# Substitutions in a minibinder against an Asticcacaulis phasin domain protein

## The starting design

The starting design is a 70-residue minibinder with two helices, both of which lie against the target, a phasin domain-containing protein from Asticcacaulis. Nothing described here has been made or tested, and all structures and binding effects are predictions.

Target sequence: MADTLNPSDAIAKTEDTMNTLGNTAADAAKSTTEKGMAYGRDAMNTVRENTERMSQRSKEIGERTMSAYAQAGKQTSDMLGEVNKAMTDAYGRSLANYEDLSKQAMSVRTMEDVLALQNAAVEKMQDNMAAMTGVYSLFVSRLTAVMQPVAKQAADETRTFAA

Starting binder sequence: DDELDEEIIEEVKKILSDAKNYIKKMGVFFNKFNELEAIIDGEGDEEETKEKLIEALRKILEEMEEVLEE

The two are predicted to dock like this:
Amino acid sequence: MADTLNPSDAIAKTEDTMNTLGNTAADAAKSTTEKGMAYGRDAMNTVRENTERMSQRSKEIGERTMSAYAQAGKQTSDMLGEVNKAMTDAYGRSLANYEDLSKQAMSVRTMEDVLALQNAAVEKMQDNMAAMTGVYSLFVSRLTAVMQPVAKQAADETRTFAA
Amino acid sequence: DDELDEEIIEEVKKILSDAKNYIKKMGVFFNKFNELEAIIDGEGDEEETKEKLIEALRKILEEMEEVLEE
């Protein structure tokens, strides 16, 4: 109950729980397969490459739209609310994924179980990264949409005066 | 049960540690996005609110790009 009213406390309590579950499960496990680790790295590389491409475009747009941001006024509140909801949902999914992974880790007994855990971790990491990429894309898209009309209108008015 | 090899334990630790580090980074963003709502709901005047939002948005974009590039 208090956790939903105080996000900083909710984060701290959740982190303490994750640490406890993770430490307990870690005592139950060992050994890796190189295949499982390679899957994790490949998944992260794919997300990183797509994110880097979007990041270059977003950096150019973000710098221009930040300077015009103050003129967008009320539209900014709606954009921030939408992005905040998306981030809250992504964070909640990430916590649930970690909890599931930690519970599975407590049952690990064999190398076959370690491989299953690694495969589950790769799938959950892919889900987490896809959700985070979605939040970033939504954030950049909404910021651009809010700021572009203001900047374009100002430019058009300048040209009209000059003409 | 006392037959769990140290190799299994070490690999589970690596798997959970990677996942835990990602959750910690997500928690930072969760907190920063909630700070945006607090800025909007705060008592500052309009110009002060705009300056805080611009700075917070810039920092969030920068940090998200750093996390996603890892």
């Amino acid at each position: 109950m208090a956790d939903t009213l105080n996000p900083s406390d909710a984060i701290a309590k959740t982190e303490d729980t994750m640490n406890t579950l993770g430490n307990t499960a870690a005592d139950a496990a060992k050994s890796t397969t190189e295949k499982g680790m390679a899957y994790g790295r490949d998944a992260m590389n794919t997300v990183r490459e797509n994110t880097e491409r979007m990041s270059q475009r977003s950096k150019e747009i973000g710098e221009r739209t930040m300077s015009a941001y103050a003129q967008a006024g009320k539209q900014t509140s709606d954009m921030l609310g939408e992005v905040n909801k998306a981030m809250t949902d992504a964070y909640g999914r990430s916590l649930a994924n970690y909890e599931d992974l930690s519970k599975q880790a407590m049952s690990v007994r064999t190398m076959e179980d370690v491989l299953a855990l690694q495969n589950a971790a790769v799938e959950k990491m892919q889900d987490n990264m896809a959700a985070m990429t979605g939040v970033y894309s939504l954030f950049v898209s909404r910021l651009t949409a809010v700021m572009q009309p203001v900047a374009k209108q100002a430019a058009d008015e300048t040209r009209t005066f000059a003409a | 049960d006392d037959e769990l090899d140290e190799e299994i334990i070490e690999e589970v630790k690596k798997i959970l540690s990677d996942a835990k580090n990602y959750i910690k980074k997500m928690g930072v963003f969760f907190n920063k996005f909630n700070e945006l709502e607090a800025i909007i709901d705060g008592e500052g005047d309009e110009e002060e609110t705009k300056e805080k939002l611009i700075e917070a948005l810039r920092k969030i974009l920068e940090e998200m790009e750093e996390v996603l590039e890892e």

The interface is long and mostly hydrophobic. Along the binder's first helix, I8, V12 and I15 meet the region around target V114 and L117, I23 and M26 cover the stretch from target M87 to Y98, and F33 reaches target V83, M87 and F139. From the second helix, L57, I60, L61, M64 and L68 line the target between M132 and F139, while E65 hydrogen-bonds to target Y136.

Each mutant is made from, and compared with, the best design up to that point, called the working design.

## I23→L/L53→N/I60→V/L61→I

Binder I23 lies against target M18, S94, L95 and Y98, and L53 grazes target L80. I60 and L61 share target F139, with L61 also reaching Y136. In this model, the four substitutions appear to leave the binder no better or worse at binding the target, and they are not kept.

The binder repositions, and N53 hydrogen-bonds to target Y69. L23 exchanges target M18 for Y91, while V60 and I61 both lose target F139. These gains and losses may roughly cancel.

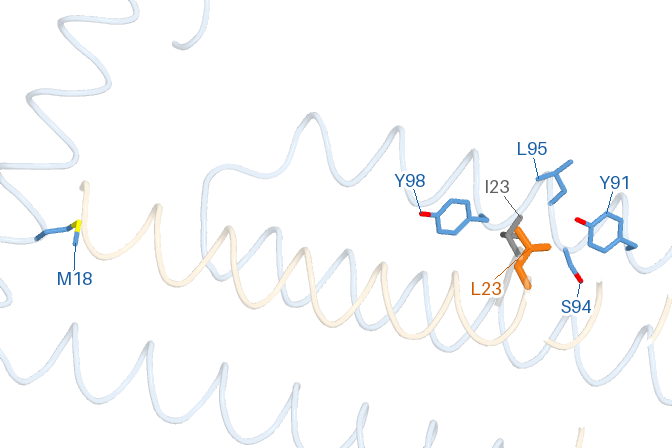
I23→L beside target M18, Y91, S94, L95 and Y98, with the old side chain in gray, the new one in orange and target residues in blue. Only one of the repeated predictions is pictured each time, with dashes for its possible hydrogen bonds; the text counts only contacts that most of the models share.

## I8→G

Binder I8, early in the first helix, rests on target T110 and V114. What its replacement by glycine produces is tighter predicted binding, and the mutant becomes the working design.

G8 only brushes target M111 and V114, but its neighbours engage more. Binder D2 forms a backbone hydrogen bond with target M111, L4 reaches target V108, and E11 hydrogen-bonds to target Q118. Although glycine usually destabilizes a helix, removing the side chain here may let the binder's N-terminus settle closer to the target.

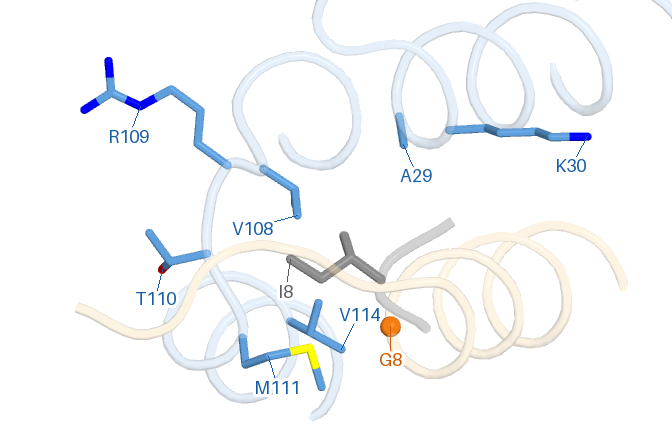
I8→G near target V108, R109, T110, M111 and V114.

## E70→D

E70, the binder's last residue, has no lasting contact with the target. The likely effect of shortening it to aspartate is that binding gets neither stronger nor weaker, so glutamate stays.

D70 is equally uninvolved and keeps the same charge, which probably explains the indifference.

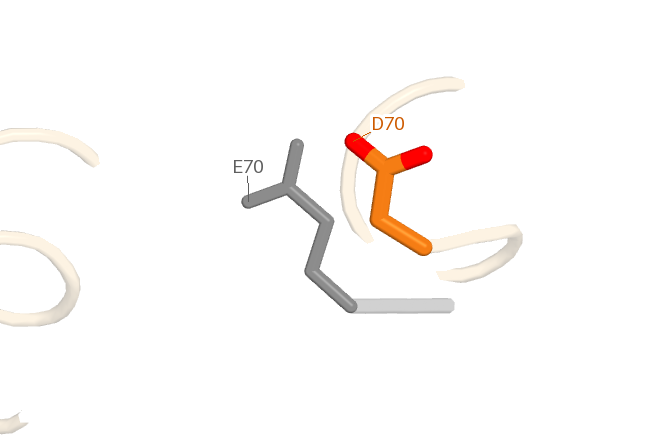
E70→D, with no target residue close enough to be drawn.

## K50→L

Binder K50 sits in the second helix without holding any target residue. Against the target, leucine at this position makes for a better predicted binder, and it is carried forward.

L50 nestles against target Y69, A72 and T76. As the binder adjusts its position, E47 also reaches target Y69 and E37 forms a salt bridge with target R53. A nonpolar side chain can bury this patch without the cost of desolvating a charge, which plausibly extends the interface.

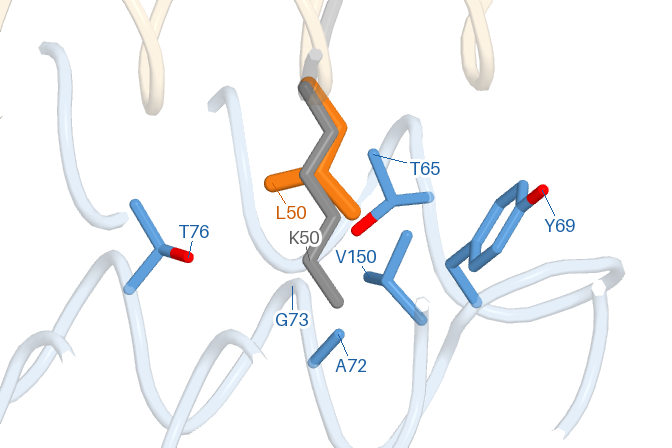
K50→L beside target Y69, A72 and T76, with the old binder superimposed on the new arrangement.

## A19→H/Y22→F/F30→L/L61→K

Binder A19 touches target Y98. Y22 lies against target S94, M125, N128 and M129, hydrogen-bonding to the N128 backbone. F30 meets target V47, M87, T88 and Y91, and L61 covers target Y136, F139 and V140. For these four substitutions together, predicted binding improves, and all enter the working design.

The binder moves, and H19 fills the space among target Y98, L101, A121, K124 and M125, with a hydrogen bond to the A121 backbone. F22 gives up the tyrosine's hydrogen bond but reaches target M132. L30 retains target M87, T88 and Y91, and K61 still lies along target F139 and V140, presumably through its aliphatic stem. Fuller packing along the first helix may explain the gain, but no single substitution can be credited.

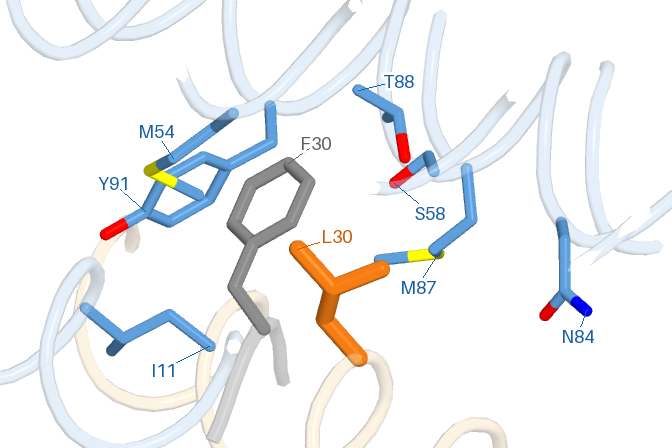
F30→L beside target I11, M87, T88 and Y91.

## D18→N/F22→L/K61→L/L68→E

Binder D18 skims target M125, and F22 spans target M125, N128, M129 and M132. K61 rests on target F139 and V140, and L68 on target M132 and Y136. In this model, the substitutions appear to leave the binder worse at binding the target, and they are discarded.

N18 remains marginal and L61 regains target Y136. However, L22 loses target M125 and M132, and E68 also loses M132. A smaller side chain and a new charge beside this methionine-rich surface are both plausible causes.

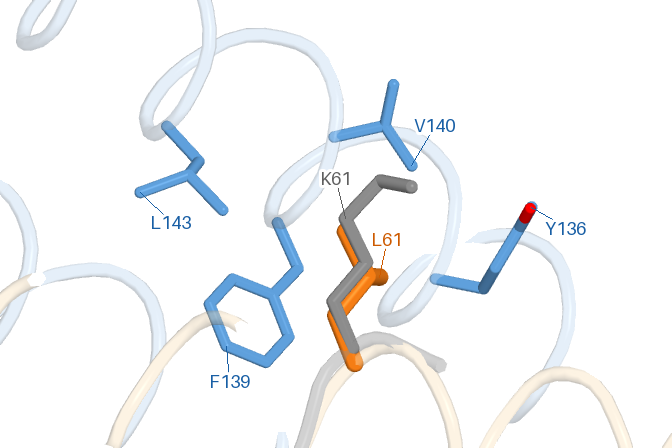
K61→L beside target Y136, F139, V140 and L143, with the old binder superimposed on the new arrangement.

## G8→F/E37→D

Binder G8 makes only glancing contact with target M111 and V114, while E37 currently forms a salt bridge with target R64. What this pair of substitutions produces is weaker predicted binding, so the working design stands.

F8 contacts target V108, M111 and V114, and D37 pairs with target R53. The binder shifts, though, losing the D2 backbone bond to target M111 and the contact of L4 with target V108. The ring may displace the N-terminus, although its effect cannot be separated from that of D37.

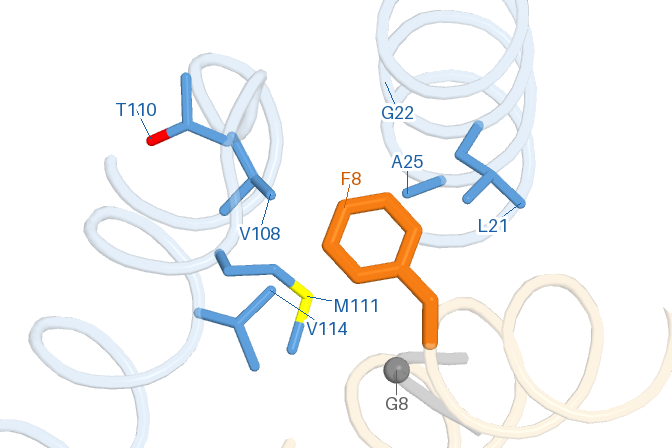
G8→F beside target V108, T110, M111 and V114.

## I40→A/R58→L

Binder I40 touches target T65, and R58 lies at the fringe of target L143 and M147. The likely effect of the two substitutions is that binding gets stronger, and both are carried forward.

A40 sits against target S77 and L58 against target M147. In the altered arrangement, binder E37 meets target L80 and hydrogen-bonds to N84, and L68 reaches target M129. Less bulk at position 40 may allow a closer approach, and leucine suits a methionine neighbour, but their separate contributions are unknown.

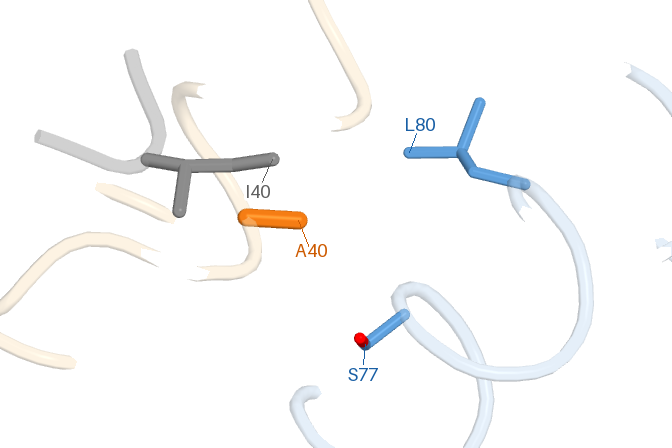
I40→A beside target S77 and L80, with the old binder superimposed on the new arrangement.

## E55→D

Binder E55, in the second helix, has no persistent partner on the target. Aspartate here makes for an essentially unchanged binder in the prediction and is not adopted.

D55 finds no partner either, so the interface probably has little means of distinguishing the two acids.

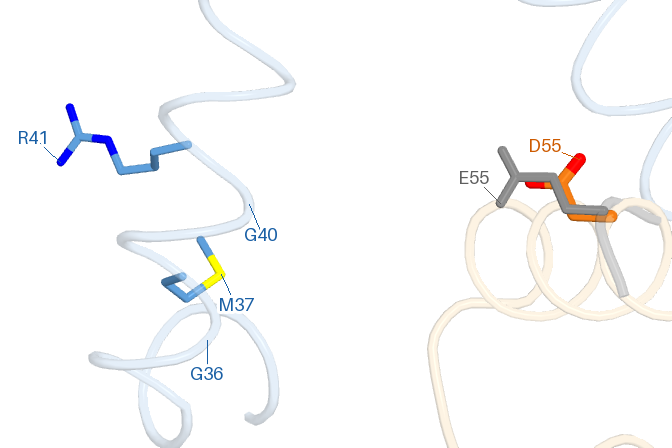
E55→D near target G36, M37, G40 and R41.

## K20→H/E47→D

Binder K20 leans on target Y98, and E47 on target Y69. With both replaced, predicted binding holds, and the working design is retained.

H20 and D47 keep those tyrosine contacts, and D47 adds target M66. The binder moves, with L58 trading target M147 for M37 and R41. The changes seem to amount to an even exchange.

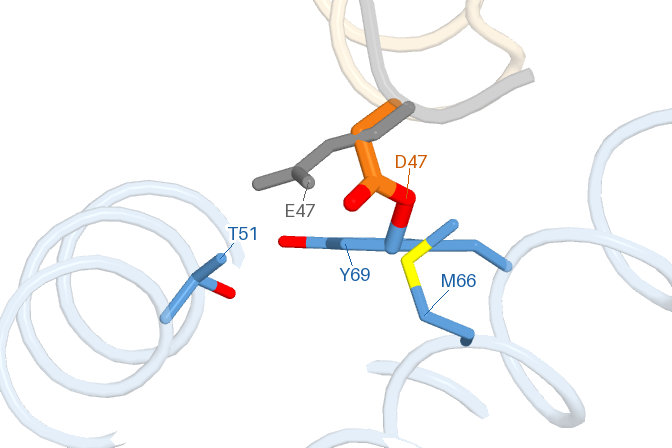
E47→D near target T51, M66 and Y69, with the old binder superimposed on the new arrangement.

## G8→I/H19→N/E37→K/L58→E

Binder G8 brushes target M111 and V114, and H19 occupies its site between target Y98 and M125. E37 engages target L80 and N84, and L58 touches target M147. In this model, the four substitutions appear to leave the binder about as good at binding the target as before, and none is kept.

I8 rests on target T110, M111 and V114, and the binder's D2 backbone bond is again lost. N19 retains only target L101. Meanwhile K37 hydrogen-bonds to target S77, and E58 forms a salt bridge with target R41. These polar gains may offset the losses, but the result cautions against treating G8 or H19 as indispensable.

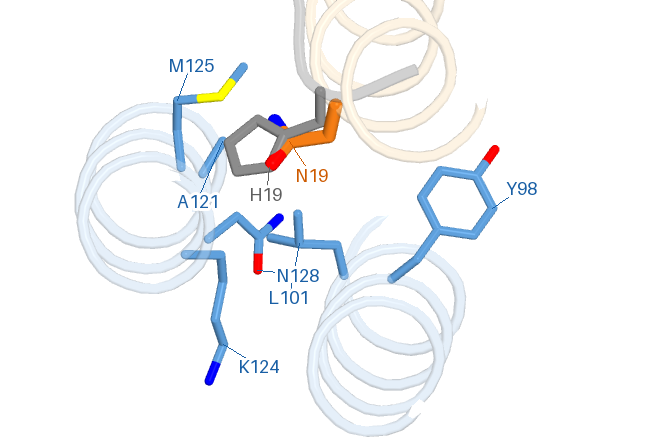
H19→N among target Y98, L101, A121, K124 and M125.

## L50→W

Binder L50 lies against target Y69 and A72. What tryptophan produces here is virtually unaltered predicted binding, so leucine stays.

W50 keeps both contacts, extends to target V146, M147 and V150, and hydrogen-bonds to target T76 and the A72 backbone. The contacts do not explain why this brings no gain; leucine may already supply most of what the site offers.

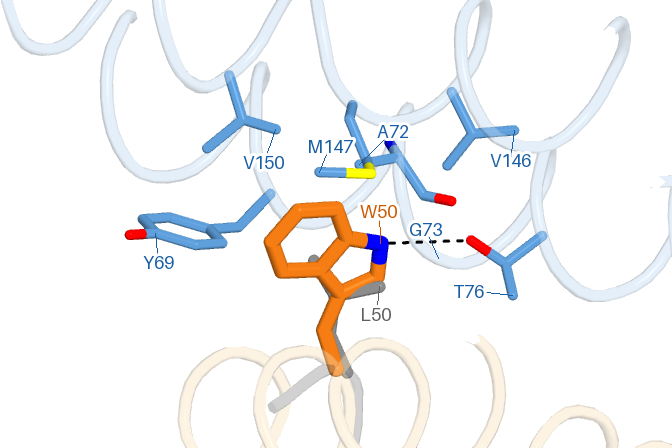
L50→W among target Y69, A72, T76, V146, M147 and V150.

## M26→Y/F33→L/E55→Q/L68→F

Binder M26 reaches target M87, A90, Y91, S94 and M132, and F33 bridges target V83 and F139. E55 is free of the target, while L68 meets target M129, M132, T133 and Y136. The likely effect of these substitutions is that binding gets much weaker, and the mutant is dropped.

The binder shifts. Y26 keeps only target M87 and M132, and L33 gains target M87 but loses F139. Q55 stays free and F68 preserves the leucine's contacts. Suspicion therefore falls on positions 26 and 33, where a rigid ring may fit less well than methionine and leucine may lack the necessary reach.

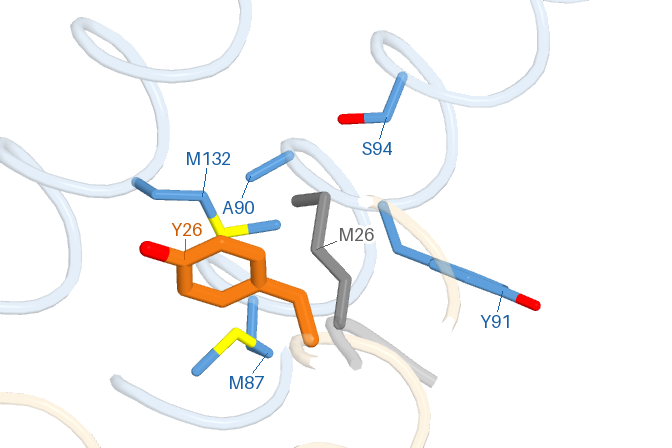
M26→Y among target M87, A90, Y91, S94 and M132.

## F33→S

Here serine alone replaces binder F33, the ring between target V83 and F139. This makes for a far worse predicted binder, and phenylalanine is retained.

S33 merely grazes target N84. As the binder moves, F22 loses target M132, M26 loses target M87, and N34 loses its hydrogen bond to target N84. A small polar side chain cannot fill this hydrophobic site, and the wider losses suggest that F33 helps seat the first helix.

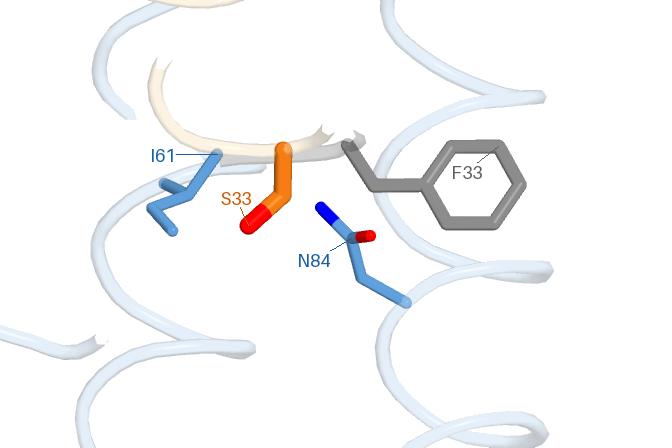
F33→S near target I61 and N84, with the old binder superimposed on the new arrangement.

## L58→H

Binder L58 rests against target M147. With histidine in its place, predicted binding holds, and the working design does not change.

H58 contacts target L143 instead. Since glutamate also appears here in a mutant with unchanged predicted binding, the position seems permissive.

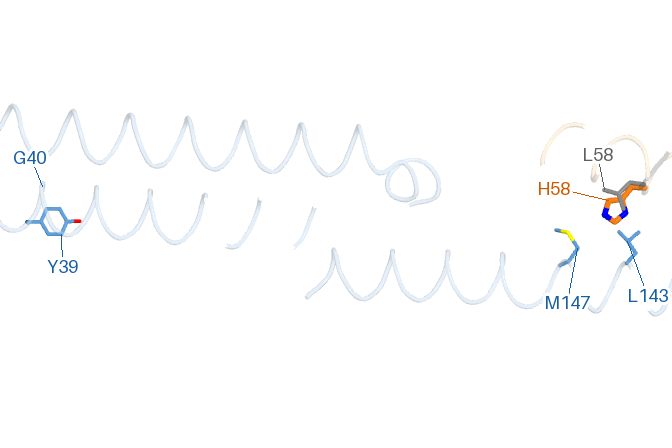
L58→H near target Y39, G40, L143 and M147.

## E47→V

Binder E47 lies alongside target Y69. In this model, valine appears to leave the binder no better or worse at binding the target, and it is not kept.

V47 touches the same tyrosine, as aspartate does. The contact probably depends little on charge.

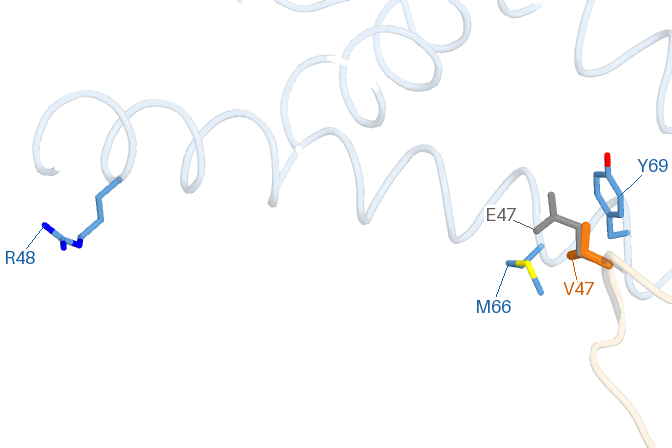
E47→V near target R48, M66 and Y69.

## L4→M

Binder L4, in the N-terminal loop, lies over target V108, R109 and T110. What methionine produces is much the same predicted binding, so leucine remains.

M4 contacts target V108, T110, M111 and V114 and forms a backbone hydrogen bond with target R109. These additions bring no evident benefit, perhaps because either hydrophobic side chain covers the loop adequately.

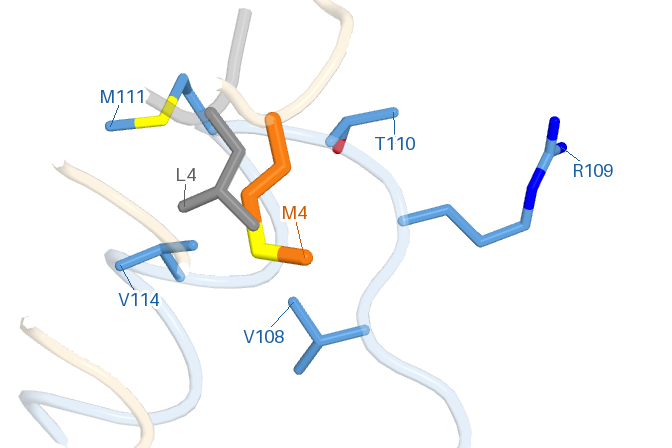
L4→M beside target V108, R109, T110, M111 and V114.

## D2→E/F22→M/F29→M/L30→Y

Binder D2 makes its backbone bond to target M111, close to the similarly charged target E112. F22 spans the target from M125 to M132, F29 also touches M132, and L30 meets target M87 and Y91. The likely effect of replacing all four is that binding gets weaker, and the mutant is set aside.

E2 keeps the backbone bond, but the binder shifts. M22 and M29 both lose target M132, M29 moves to target M87, and Y30 trades target M87 for T88. Reduced aromatic cover of M132 is a possible cause, echoing the earlier mutant carrying F22→L.

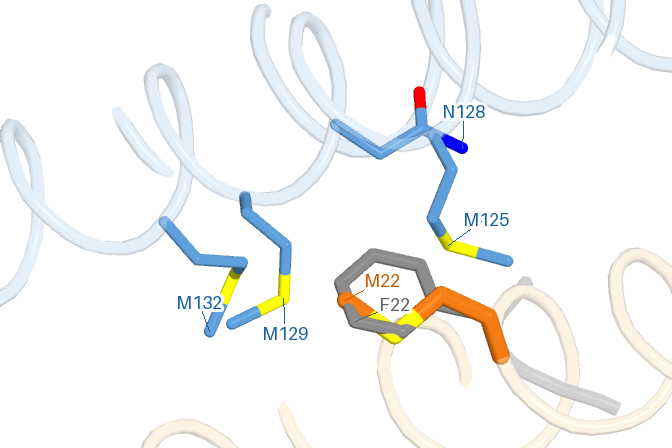
F22→M beside target M125, N128, M129 and M132, with the old binder superimposed on the new arrangement.

## L36→Q/E47→N/L57→Y/E62→T

Binder L36 contacts target L80, E47 touches target Y69, and L57 sits among target M79, F139 and L143. E62 has no regular partner. Against the target, these substitutions make for a much worse predicted binder, and they are discarded.

Q36 nearly loses target L80, N47 loses target Y69, and T62 remains uninvolved. Y57 keeps the leucine's contacts and adds target L80, while the binder shifts. Polar groups at 36 and 57 may be costly on this hydrophobic surface, and tyrosine may crowd it, but neither change is tested alone.

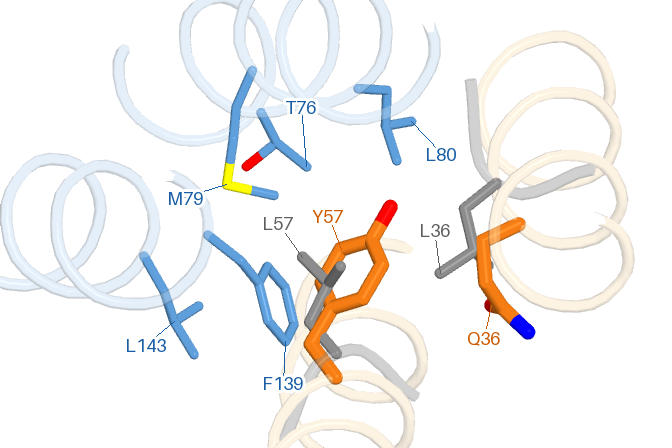
L57→Y and L36→Q near target T76, M79, L80, F139 and L143.

## The resulting design

The best design overall carries I8→G/A19→H/Y22→F/F30→L/I40→A/K50→L/R58→L/L61→K. It is predicted to bind far better than the starting design, and its interface is modelled with confidence.

Final binder sequence: DDELDEEGIEEVKKILSDHKNFIKKMGVFLNKFNELEAIADGEGDEEETLEKLIEALLKIKEEMEEVLEE

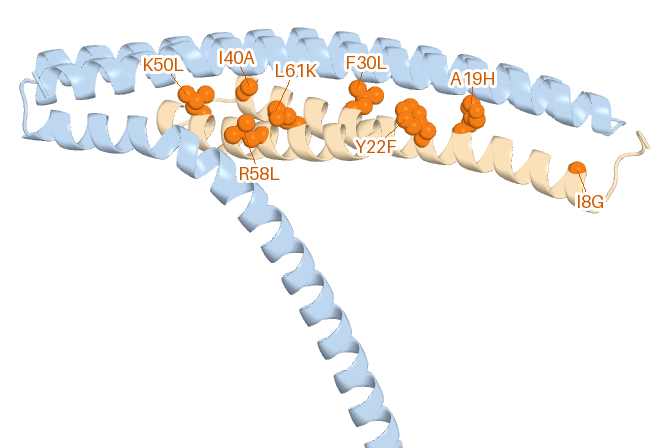
The whole final complex, with the target in pale blue, the binder in pale orange and the side chains that differ from the start as orange spheres.

## What the target asks of a binder

The predictions favor a continuous hydrophobic face across both helices. Binder F22, I23, M26, L30 and F33 carry the centre of the first helix, facing the target's V83 to Y98 stretch and its M125, M129 and M132. Binder L57, I60, M64 and L68 continue that face around target M132, Y136 and F139.

Single substitutions give the clearest guidance: a large hydrophobic ring at binder position 33, a hydrophobic residue at 50, where leucine is enough, and glycine rather than isoleucine at 8, which may leave room for the backbone bond to target M111. Combined substitutions suggest, less firmly, keeping phenylalanine at 22 and 29, methionine at 26, and leucine at 36, 57 and 68. H19 and A40 arrive in mutants with improved predicted binding, but their individual value is unresolved. Binder positions 4, 47, 55, 58 and 70 tolerate the single replacements tried.

Above all, the predictions disfavor a small polar residue at binder position 33. They also caution against polar or charged groups elsewhere on the hydrophobic face, against uncovering target M132, and against assuming that a bulkier side chain with more contacts will improve predicted binding.